The surface that matters here is a helical face of a toxin from Coriobacteriales, a member of the RelE/ParE family of type II toxin-antitoxin systems; the chain used may be one domain of the full protein. The face is mixed: leucine, valine and tyrosine side chains offer greasy ground, several aspartates and glutamates surround them with negative charge, and an arginine adds a positive spot. The binder covering it is a nanobody, a single antibody domain of 112 residues. Structures and outcomes alike are computed, not measured, so whether any of these designs really binds is unknown.

Target sequence: MAYSIQQTQGFSDQLEDTVDYILTTLHSPQAARSLLDAYEQTLRLIKQSPTWLPVDQAASARFDTVIYKVSVRSYLLRYWVDEASSTVHLISFRHQSRDYTTFMDHDAADEN

Starting nanobody sequence: EVQLVESGGGLVQAGGSLRLSCVASGIISDDNFYAWYRQPPGNERDWVATIFFDLRLRADSVKGRFTVSRDNAKNTLYLQMNSLEPEDTATYYCWDFDNDIWGQGTLVTVSS

Predicted structure:
Amino acid sequence: MAYSIQQTQGFSDQLEDTVDYILTTLHSPQAARSLLDAYEQTLRLIKQSPTWLPVDQAASARFDTVIYKVSVRSYLLRYWVDEASSTVHLISFRHQSRDYTTFMDHDAADEN
Amino acid sequence: EVQLVESGGGLVQAGGSLRLSCVASGIISDDNFYAWYRQPPGNERDWVATIFFDLRLRADSVKGRFTVSRDNAKNTLYLQMNSLEPEDTATYYCWDFDNDIWGQGTLVTVSS
């Protein structure tokens, strides 16, 4: 089964802001390279078996849809799966330390 | 040994556009981390944009104005610069992170 990947604007902005911080504030291209490698590997895993990865139980209950959560280095990537169109929608990419409240208040609202 | 050569710099009026090219002597690959950096006069090099697989990421300072792209058939990376401002005046470098190779740079001067 082949799934396509789609990114919300919020997801795209969060990933770009993350890499901008690593490169322009931390001056660490090694860390940016490492994060992007981990990100690409995670996308490959999602495309192979998107519903076999961990479910975010709290987010799924709050928004009445199955929301998946996977770690990419120190960040959490959240997505949901539209089986009718075989599409994975990437909706959140945030650092673990500030993730839950921001996701619930901001990122999931954009997806609806 | 791979070499990178930038071209397309020059003098342009504020609000104008330029397209920079970075030609590689070897094969350009999607899984390599390529970046554009710039060095304003008297300052250090700053990250501008990165291309890695389908990701095209930009520094916050150029978001909405610059676009990075790649033509693998021509072994060329591009930086499209629109809505140029005097603060964009710099020598622009392309960088192959994975091989740690820099081009020699191309000067862009934006006059008011």
């Amino acid at each position: 089964m082949a799934y396509s990947i789609q990114q919300t604007q919020g997801f795209s902005d969060q990933l770009e802001d993350t890499v901008d911080y690593i490169l322009t504030t931390l001056h660490s291209p090694q860390a940016a390279r490492s994060l992007l490698d981990a990100y690409e590997q995670t996308l490959r895993l999602i495309k192979q078996s998107p519903t076999w990865l961990p479910v975010d139980q709290a987010a799924s209950a709050r928004f009445d849809t199955v929301i998946y959560k996977v770690s990419v280095r120190s960040y959490l990537l959240r997505y949901w799966v539209d089986e009718a169109s075989s599409t994975v929608h990437l909706i959140s990419f945030r650092h673990q330390s500030r993730d839950y409240t921001t996701f619930m208040d901001h990122d999931a609202a954009d997806e609806n | 040994e791979v070499q990178l050569v930038e071209s397309g710099g020059g003098l342009v009026q504020a609000g104008g556009s330029l397209r920079l090219s970075c030609v590689a002597s070897g094969i350009i690959s999607d899984d390599n981390f390529y970046a554009w950096y710039r060095q304003p006069p008297g300052n250090e090099r700053d990250w501008v944009a990165t291309i890695f697989f389908d990701l095209r990421l930009r520094a916050d300072s150029v978001k909405g104005r610059f676009t990075v792209s790649r033509d693998n058939a021509k072994n060329t990376l591009y930086l499209q610069m629109n809505s140029l401002e005097p603060e964009d005046t710099a020598t622009y470098y392309c960088w192959d992170f994975d091989n740690d190779i820099w081009g020699q740079g191309t000067l862009v001067t934006v006059s008011s």

Residues are numbered sequentially along each chain, not by an antibody scheme. In the starting model, the binder's second loop does much of the covering. Its Phe52 lies over target Arg33, Leu36, Asp37 and Glu40, Phe53 touches target Glu40, Leu55 meets target Tyr39, and Leu57 sits against target Glu16, Val19 and Leu36. Binder Arg58 forms a salt bridge with target Glu16, and framework Lys63 does the same with target Asp13 and Glu16. From the first loop, Phe33 rests on target Arg33 and Leu36, while the backbone of Asp31 hydrogen-bonds to target Arg33. In the third loop, Trp95 and Phe97 cover target Pro29, Phe97 also reaches target Gln30 and Arg33, and Asp98 forms a salt bridge with target Arg33. Framework Trp47 covers target Val19, Asp20, Leu23 and Thr24. One awkward spot is binder Asp60: its backbone hydrogen-bonds to target Asp20, but its negative side chain lies near target Asp17.

The first variant carries the replacement F53L in the second loop. The old phenylalanine lies against target Glu40. Predicted binding is stronger, and Leu53 enters the parent sequence. The new leucine still touches target Glu40, while neighboring Phe52 gives up its contacts with target Asp37 and Glu40. The contacts therefore don't explain the gain; a smaller greasy side chain is evidently tolerated here.

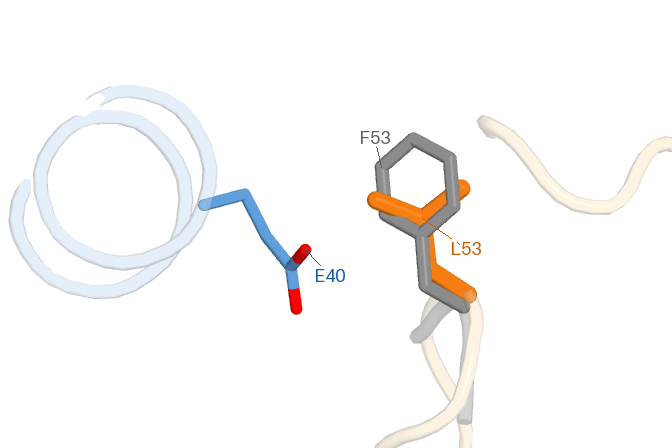
Close-up of F53L beside target Glu40, with the old side chain in gray, the new one in orange and the target residue in blue. The close-ups each come from a single predicted structure, whose polar contacts are dashed; the text follows the consensus of the predictions, so the two can differ.

Next comes R56D, also in the second loop. Arg56 sits at the margin of the interface, with only slight contact to target Glu16. Predicted binding is weaker, so the parent sequence keeps Arg56. The aspartate has the same slight contact, and binder Leu55 even gains target Leu15. A likely reason is charge: the replacement puts a negative side chain, in place of a positive one, near an acidic residue.

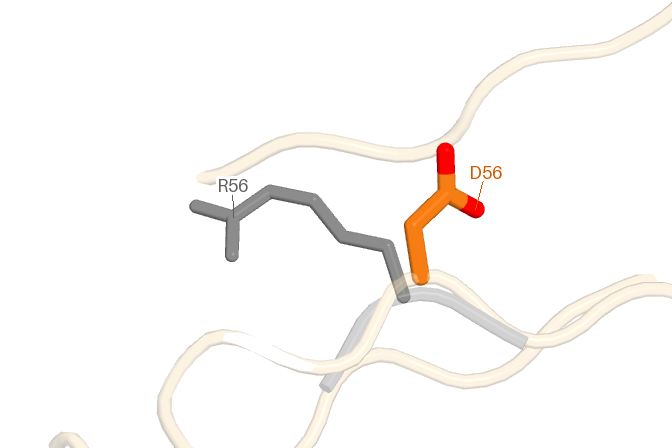
Close-up of R56D, where no target residue is close enough to be drawn.

The replacement L55I keeps the same number of carbons but moves the branch nearer the backbone. In the parent sequence, Leu55 lies against target Leu36 and Tyr39. With isoleucine there, predicted binding is weaker, and Leu55 stays. Ile55 touches the same two target residues, so the contact list is silent on the cause; the different side-chain shape may fit less well.

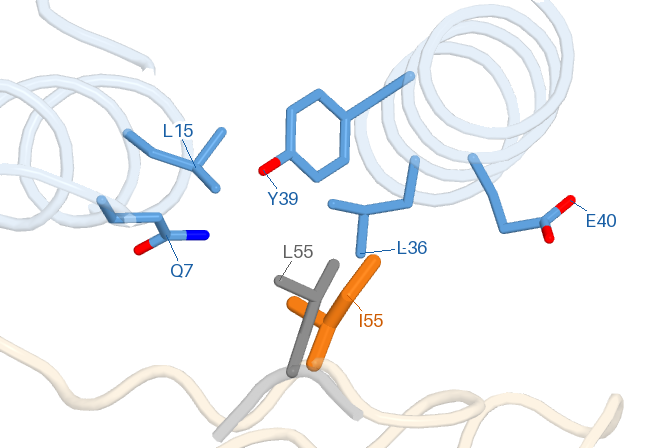
Close-up of L55I with target Gln7, Leu15, Leu36, Tyr39 and Glu40.

R58Y exchanges a positive side chain for a neutral aromatic one. Arg58 is tied to target Glu16 in three ways: a backbone hydrogen bond, side-chain packing and a salt bridge. Predicted binding is much weaker, and the parent sequence is unchanged. The model no longer places this region reliably, so no contacts can be read for Tyr58. The probable reason is that tyrosine, lacking a positive charge, cannot replace the salt bridge.

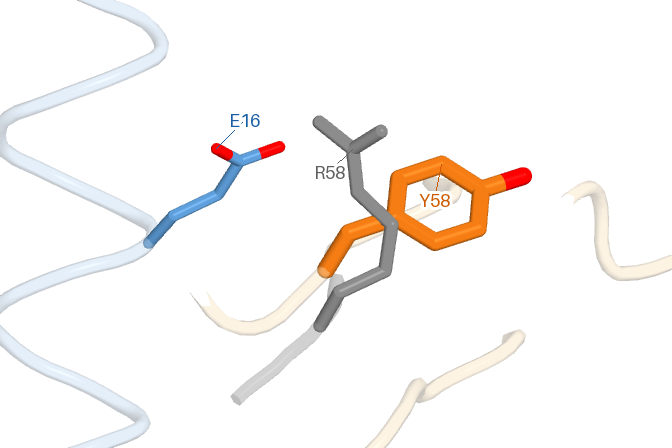
Close-up of R58Y with target Glu16.

The variant L57P alters the middle of the greasy patch. Leu57 touches target Glu16, Val19 and Leu36. Predicted binding is weaker, and Leu57 is retained. Pro57 keeps only target Val19, though binder Phe33 picks up a contact with target Ala32. Proline's compact ring probably covers too little of the surface that leucine reaches.

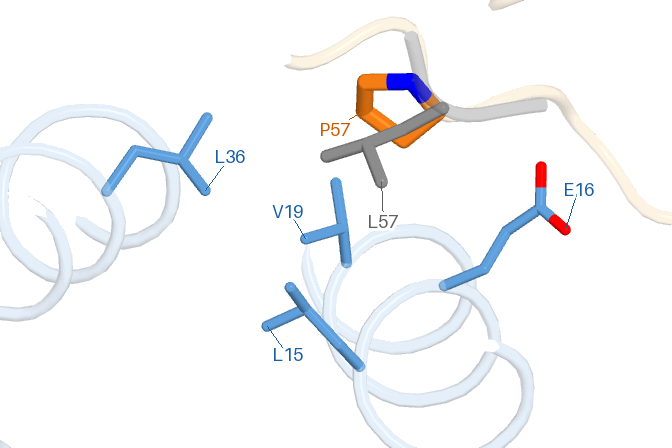
Close-up of L57P with target Leu15, Glu16, Val19 and Leu36.

Three replacements arrive together in the following variant: F52Y, L57I and D98E. Phe52 touches target Arg33 and Leu36, Leu57 covers target Glu16, Val19 and Leu36, and Asp98 holds its salt bridge with target Arg33. The combination gives much weaker predicted binding and is not carried forward. Yet Tyr52 keeps the old contacts and adds hydrogen bonds to target Arg33 and Asp37, Ile57 touches everything Leu57 did, and Glu98 keeps the salt bridge. The modelled contacts don't explain the loss, and it cannot be assigned to any one of the three.

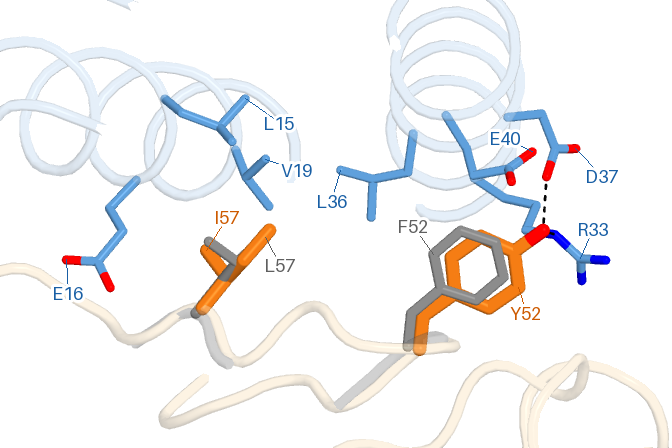
Close-up of F52Y and L57I with target Leu15, Glu16, Val19, Arg33, Leu36, Asp37 and Glu40.

D98M tests the third-loop acid alone. Asp98 pairs with target Arg33 through a salt bridge. Here predicted binding is much weaker, and Asp98 remains in the parent sequence. No dependable position emerges for the new side chain. Methionine is uncharged, so losing the partner for target Arg33 is the likely problem.

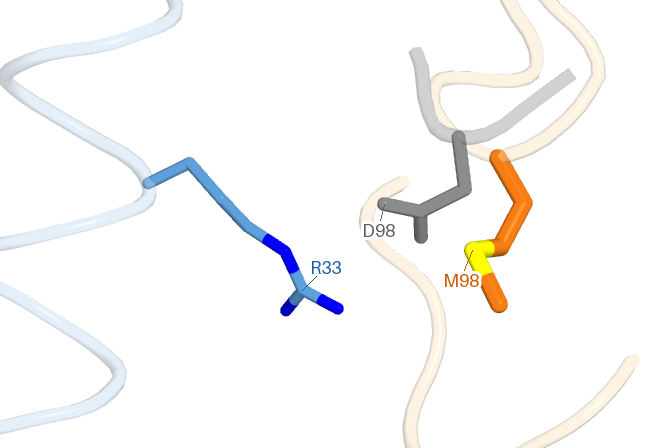
Close-up of D98M, with the variant laid onto the earlier design's pose, and target Arg33.

The next variant combines D31E, F52Y and D98E. Asp31 offers target Arg33 a backbone hydrogen bond, Phe52 lies on target Arg33 and Leu36, and Asp98 again supplies the salt bridge to target Arg33. Predicted binding turns out much weaker, and all three old residues stay. The model is too uncertain to give contacts for any of the new side chains. Both acid replacements preserve charge while adding length, but nothing here separates their effects from that of Tyr52.

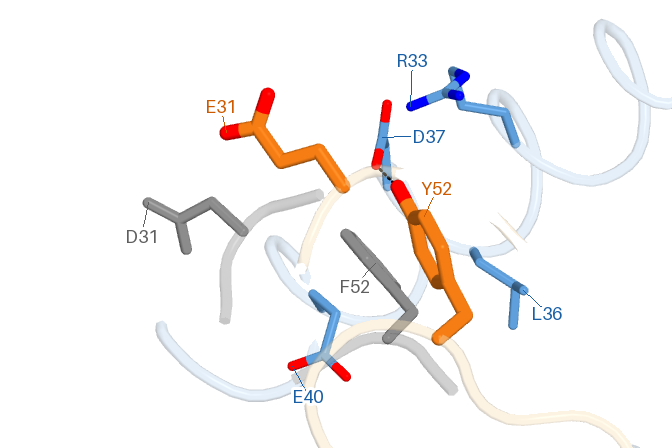
Close-up of F52Y and D31E with target Arg33, Leu36, Asp37 and Glu40.

R58Q, F97Y and D98Y come as another set. Arg58 holds target Glu16, Phe97 covers target Pro29, Gln30 and Arg33, and Asp98 bridges to target Arg33. Much weaker predicted binding follows, leaving the parent sequence untouched. None of the three new residues has a trustworthy placement. The set removes a positive charge facing an acid and a negative charge facing an arginine, which plausibly hurts, although the share due to Tyr97 cannot be told.

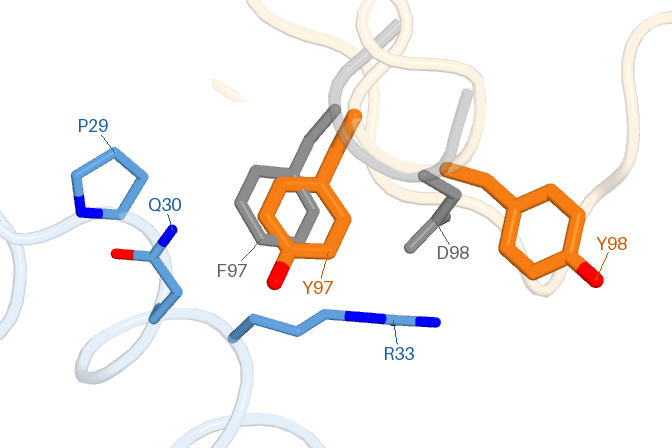
Close-up of F97Y and D98Y, with the variant laid onto the earlier design's pose, and target Pro29, Gln30 and Arg33.

Another triple variant contains F52I, L53I and F97N. Phe52 touches target Arg33 and Leu36, Leu53 touches target Glu40, and Phe97 spans target Pro29, Gln30 and Arg33. Predicted binding is again much weaker, and none of the replacements is kept. The contacts of all three new residues are left unresolved. Two aromatic rings disappear at once, a reasonable suspect, but the variant cannot say which replacement matters most.

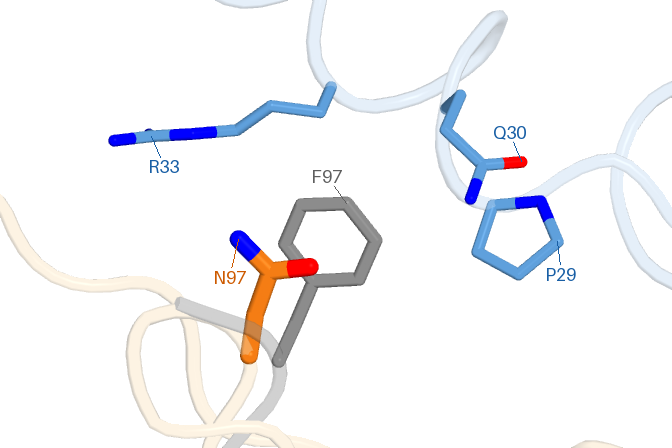
Close-up of F97N, with the variant laid onto the earlier design's pose, and target Pro29, Gln30 and Arg33.

A59V is a small enlargement at the end of the second loop. Ala59 makes only glancing contact with target Asp20. Despite the modest change, predicted binding is much weaker, and Ala59 stays. Val59 does press against target Asp20, so more contact does not mean a better design. Perhaps a greasy side chain is a poor partner for that charged acid.

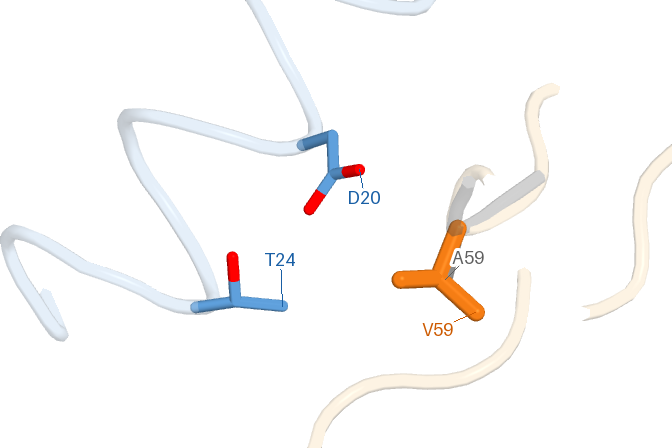
Close-up of A59V with target Asp20 and Thr24.

With F97H, a smaller, more polar ring takes the place of phenylalanine. Phe97 lies across target Pro29, Gln30 and Arg33. Predicted binding is much weaker, so Phe97 holds its place. The histidine cannot be located with confidence. Its ring probably fills less of the space and is less at home against proline.

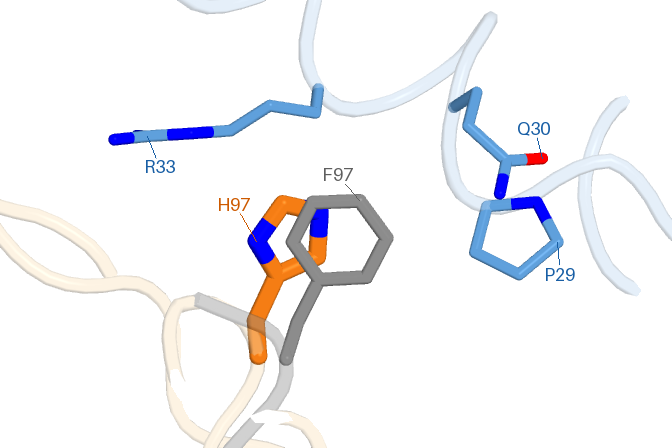
Close-up of F97H, with the variant laid onto the earlier design's pose, and target Pro29, Gln30 and Arg33.

F52A cuts a large aromatic side chain down to a single methyl group. Phe52 is in contact with target Arg33 and Leu36. The outcome is much weaker predicted binding, and the parent sequence keeps its phenylalanine. Where the alanine sits relative to the target remains unclear in the model. Alanine is most likely too small to cover what the ring covered.

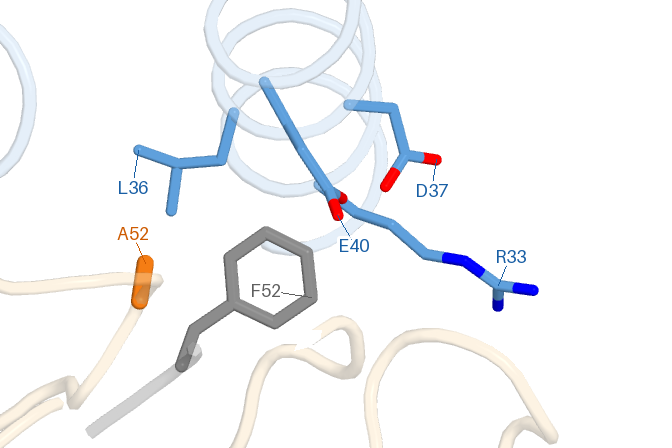
Close-up of F52A with target Arg33, Leu36, Asp37 and Glu40.

F97W retains an aromatic side chain but makes it larger. The phenylalanine it replaces touches target Pro29, Gln30 and Arg33. Once more predicted binding is much weaker, and Phe97 is kept. The model gives Trp97 no settled contacts. Since aromatic character survives, the extra bulk is the likelier difficulty.

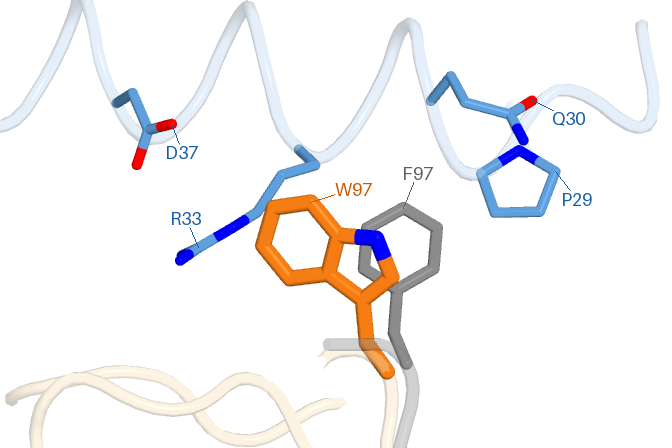
Close-up of F97W, with the variant laid onto the earlier design's pose, and target Pro29, Gln30, Arg33 and Asp37.

In the first loop, F33Y adds a hydroxyl group to an aromatic ring. Phe33 rests on target Arg33 and Leu36. Predicted binding is stronger, and Tyr33 joins Leu53 in the parent sequence. The tyrosine touches the same two target residues, and binder Trp47 gains contact with target Thr24. No new hydrogen bond appears for Tyr33, so the source of the gain is uncertain; a slightly more polar ring is at least well accepted beside target Arg33.

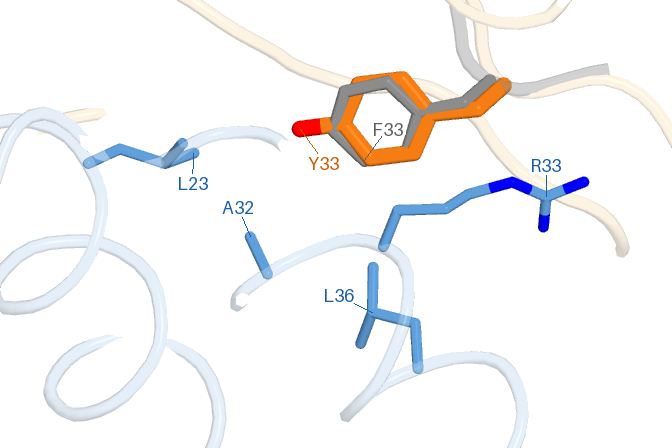
Close-up of F33Y with target Leu23, Ala32, Arg33 and Leu36.

F52Y returns in a new combination, with L57F and A59R. Phe52 touches target Arg33 and Leu36, Leu57 covers target Glu16, Val19 and Leu36, and Ala59 barely meets target Asp20 and Thr24. Predicted binding is stronger, and all three replacements are carried forward. Tyr52 now hydrogen-bonds to target Arg33 and Asp37 and touches Asp37 as well as the old pair. Phe57 extends the greasy contact to target Leu15, Arg59 lies on target Thr24, and binder Leu55 reaches target Glu40. In exchange, Tyr33 loses target Leu36 and the backbone of Arg58 loses its hydrogen bond to target Glu16. Broader coverage and added polar contacts may explain the gain, but the three contributions cannot be separated.

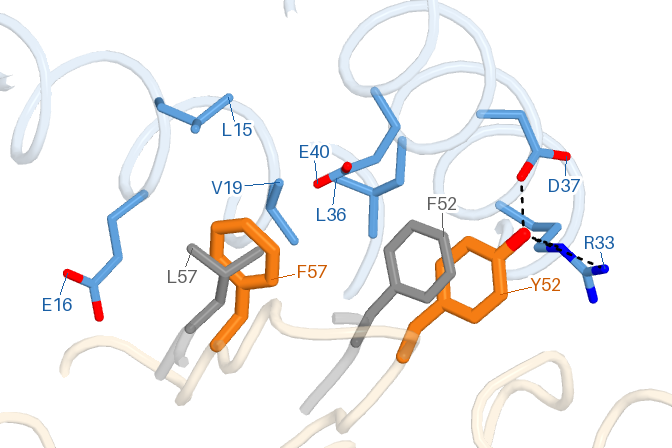
Close-up of F52Y and L57F with target Leu15, Glu16, Val19, Arg33, Leu36, Asp37 and Glu40.

This last variant is the best overall. It differs from the start by F33Y, F52Y, F53L, L57F and A59R, and its predicted binding is much stronger than that of the starting design. The model is confident of the interface, though that confidence is still no measurement.

Final nanobody sequence: EVQLVESGGGLVQAGGSLRLSCVASGIISDDNYYAWYRQPPGNERDWVATIYLDLRFRRDSVKGRFTVSRDNAKNTLYLQMNSLEPEDTATYYCWDFDNDIWGQGTLVTVSS

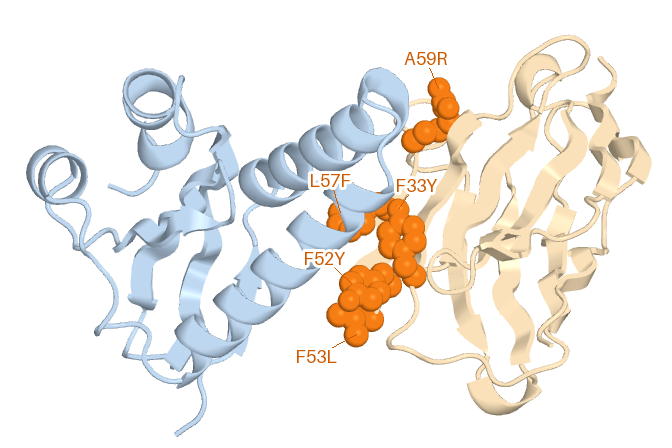
The whole final complex, with the target in pale blue, the binder in pale orange and the side chains that differ from the start as orange spheres.

Taken together, the predictions favor a binder that lays greasy and aromatic side chains along the target's helices and meets its charges with opposite ones. Position 97 is the strictest: phenylalanine is favored over target Pro29, Gln30 and Arg33, since histidine and tryptophan each fail alone, and tyrosine and asparagine fail in company. Position 52 needs a large ring. Alanine is much worse, while tyrosine appears in both poor combinations and the best one, so its value seems to depend on its neighbors.

Charge matters most clearly at positions 58 and 98. An arginine at 58 suits target Glu16, and an aspartate at 98 suits target Arg33; neutral replacements tested alone are much worse. Glutamate at 98 occurs only in poor combinations, so it remains an open question. At the margin, position 56 favors arginine over aspartate.

At position 57 the predictions favor broad, greasy coverage of target Val19 and Leu36: leucine beats proline, and phenylalanine belongs to the best design, though never tested alone. Position 55 prefers leucine to isoleucine, position 53 leucine to phenylalanine, and position 33 tyrosine to phenylalanine. Position 59 disfavors valine but accepts arginine in the final combination. Framework Trp47 and Lys63 keep their contacts throughout the accepted designs, but were never varied. What to avoid, then, is lost charge opposite target Glu16 or Arg33, a shrunken side chain at 52, any departure from phenylalanine at 97, and the assumption that more contact, or the same contacts, guarantees stronger predicted binding.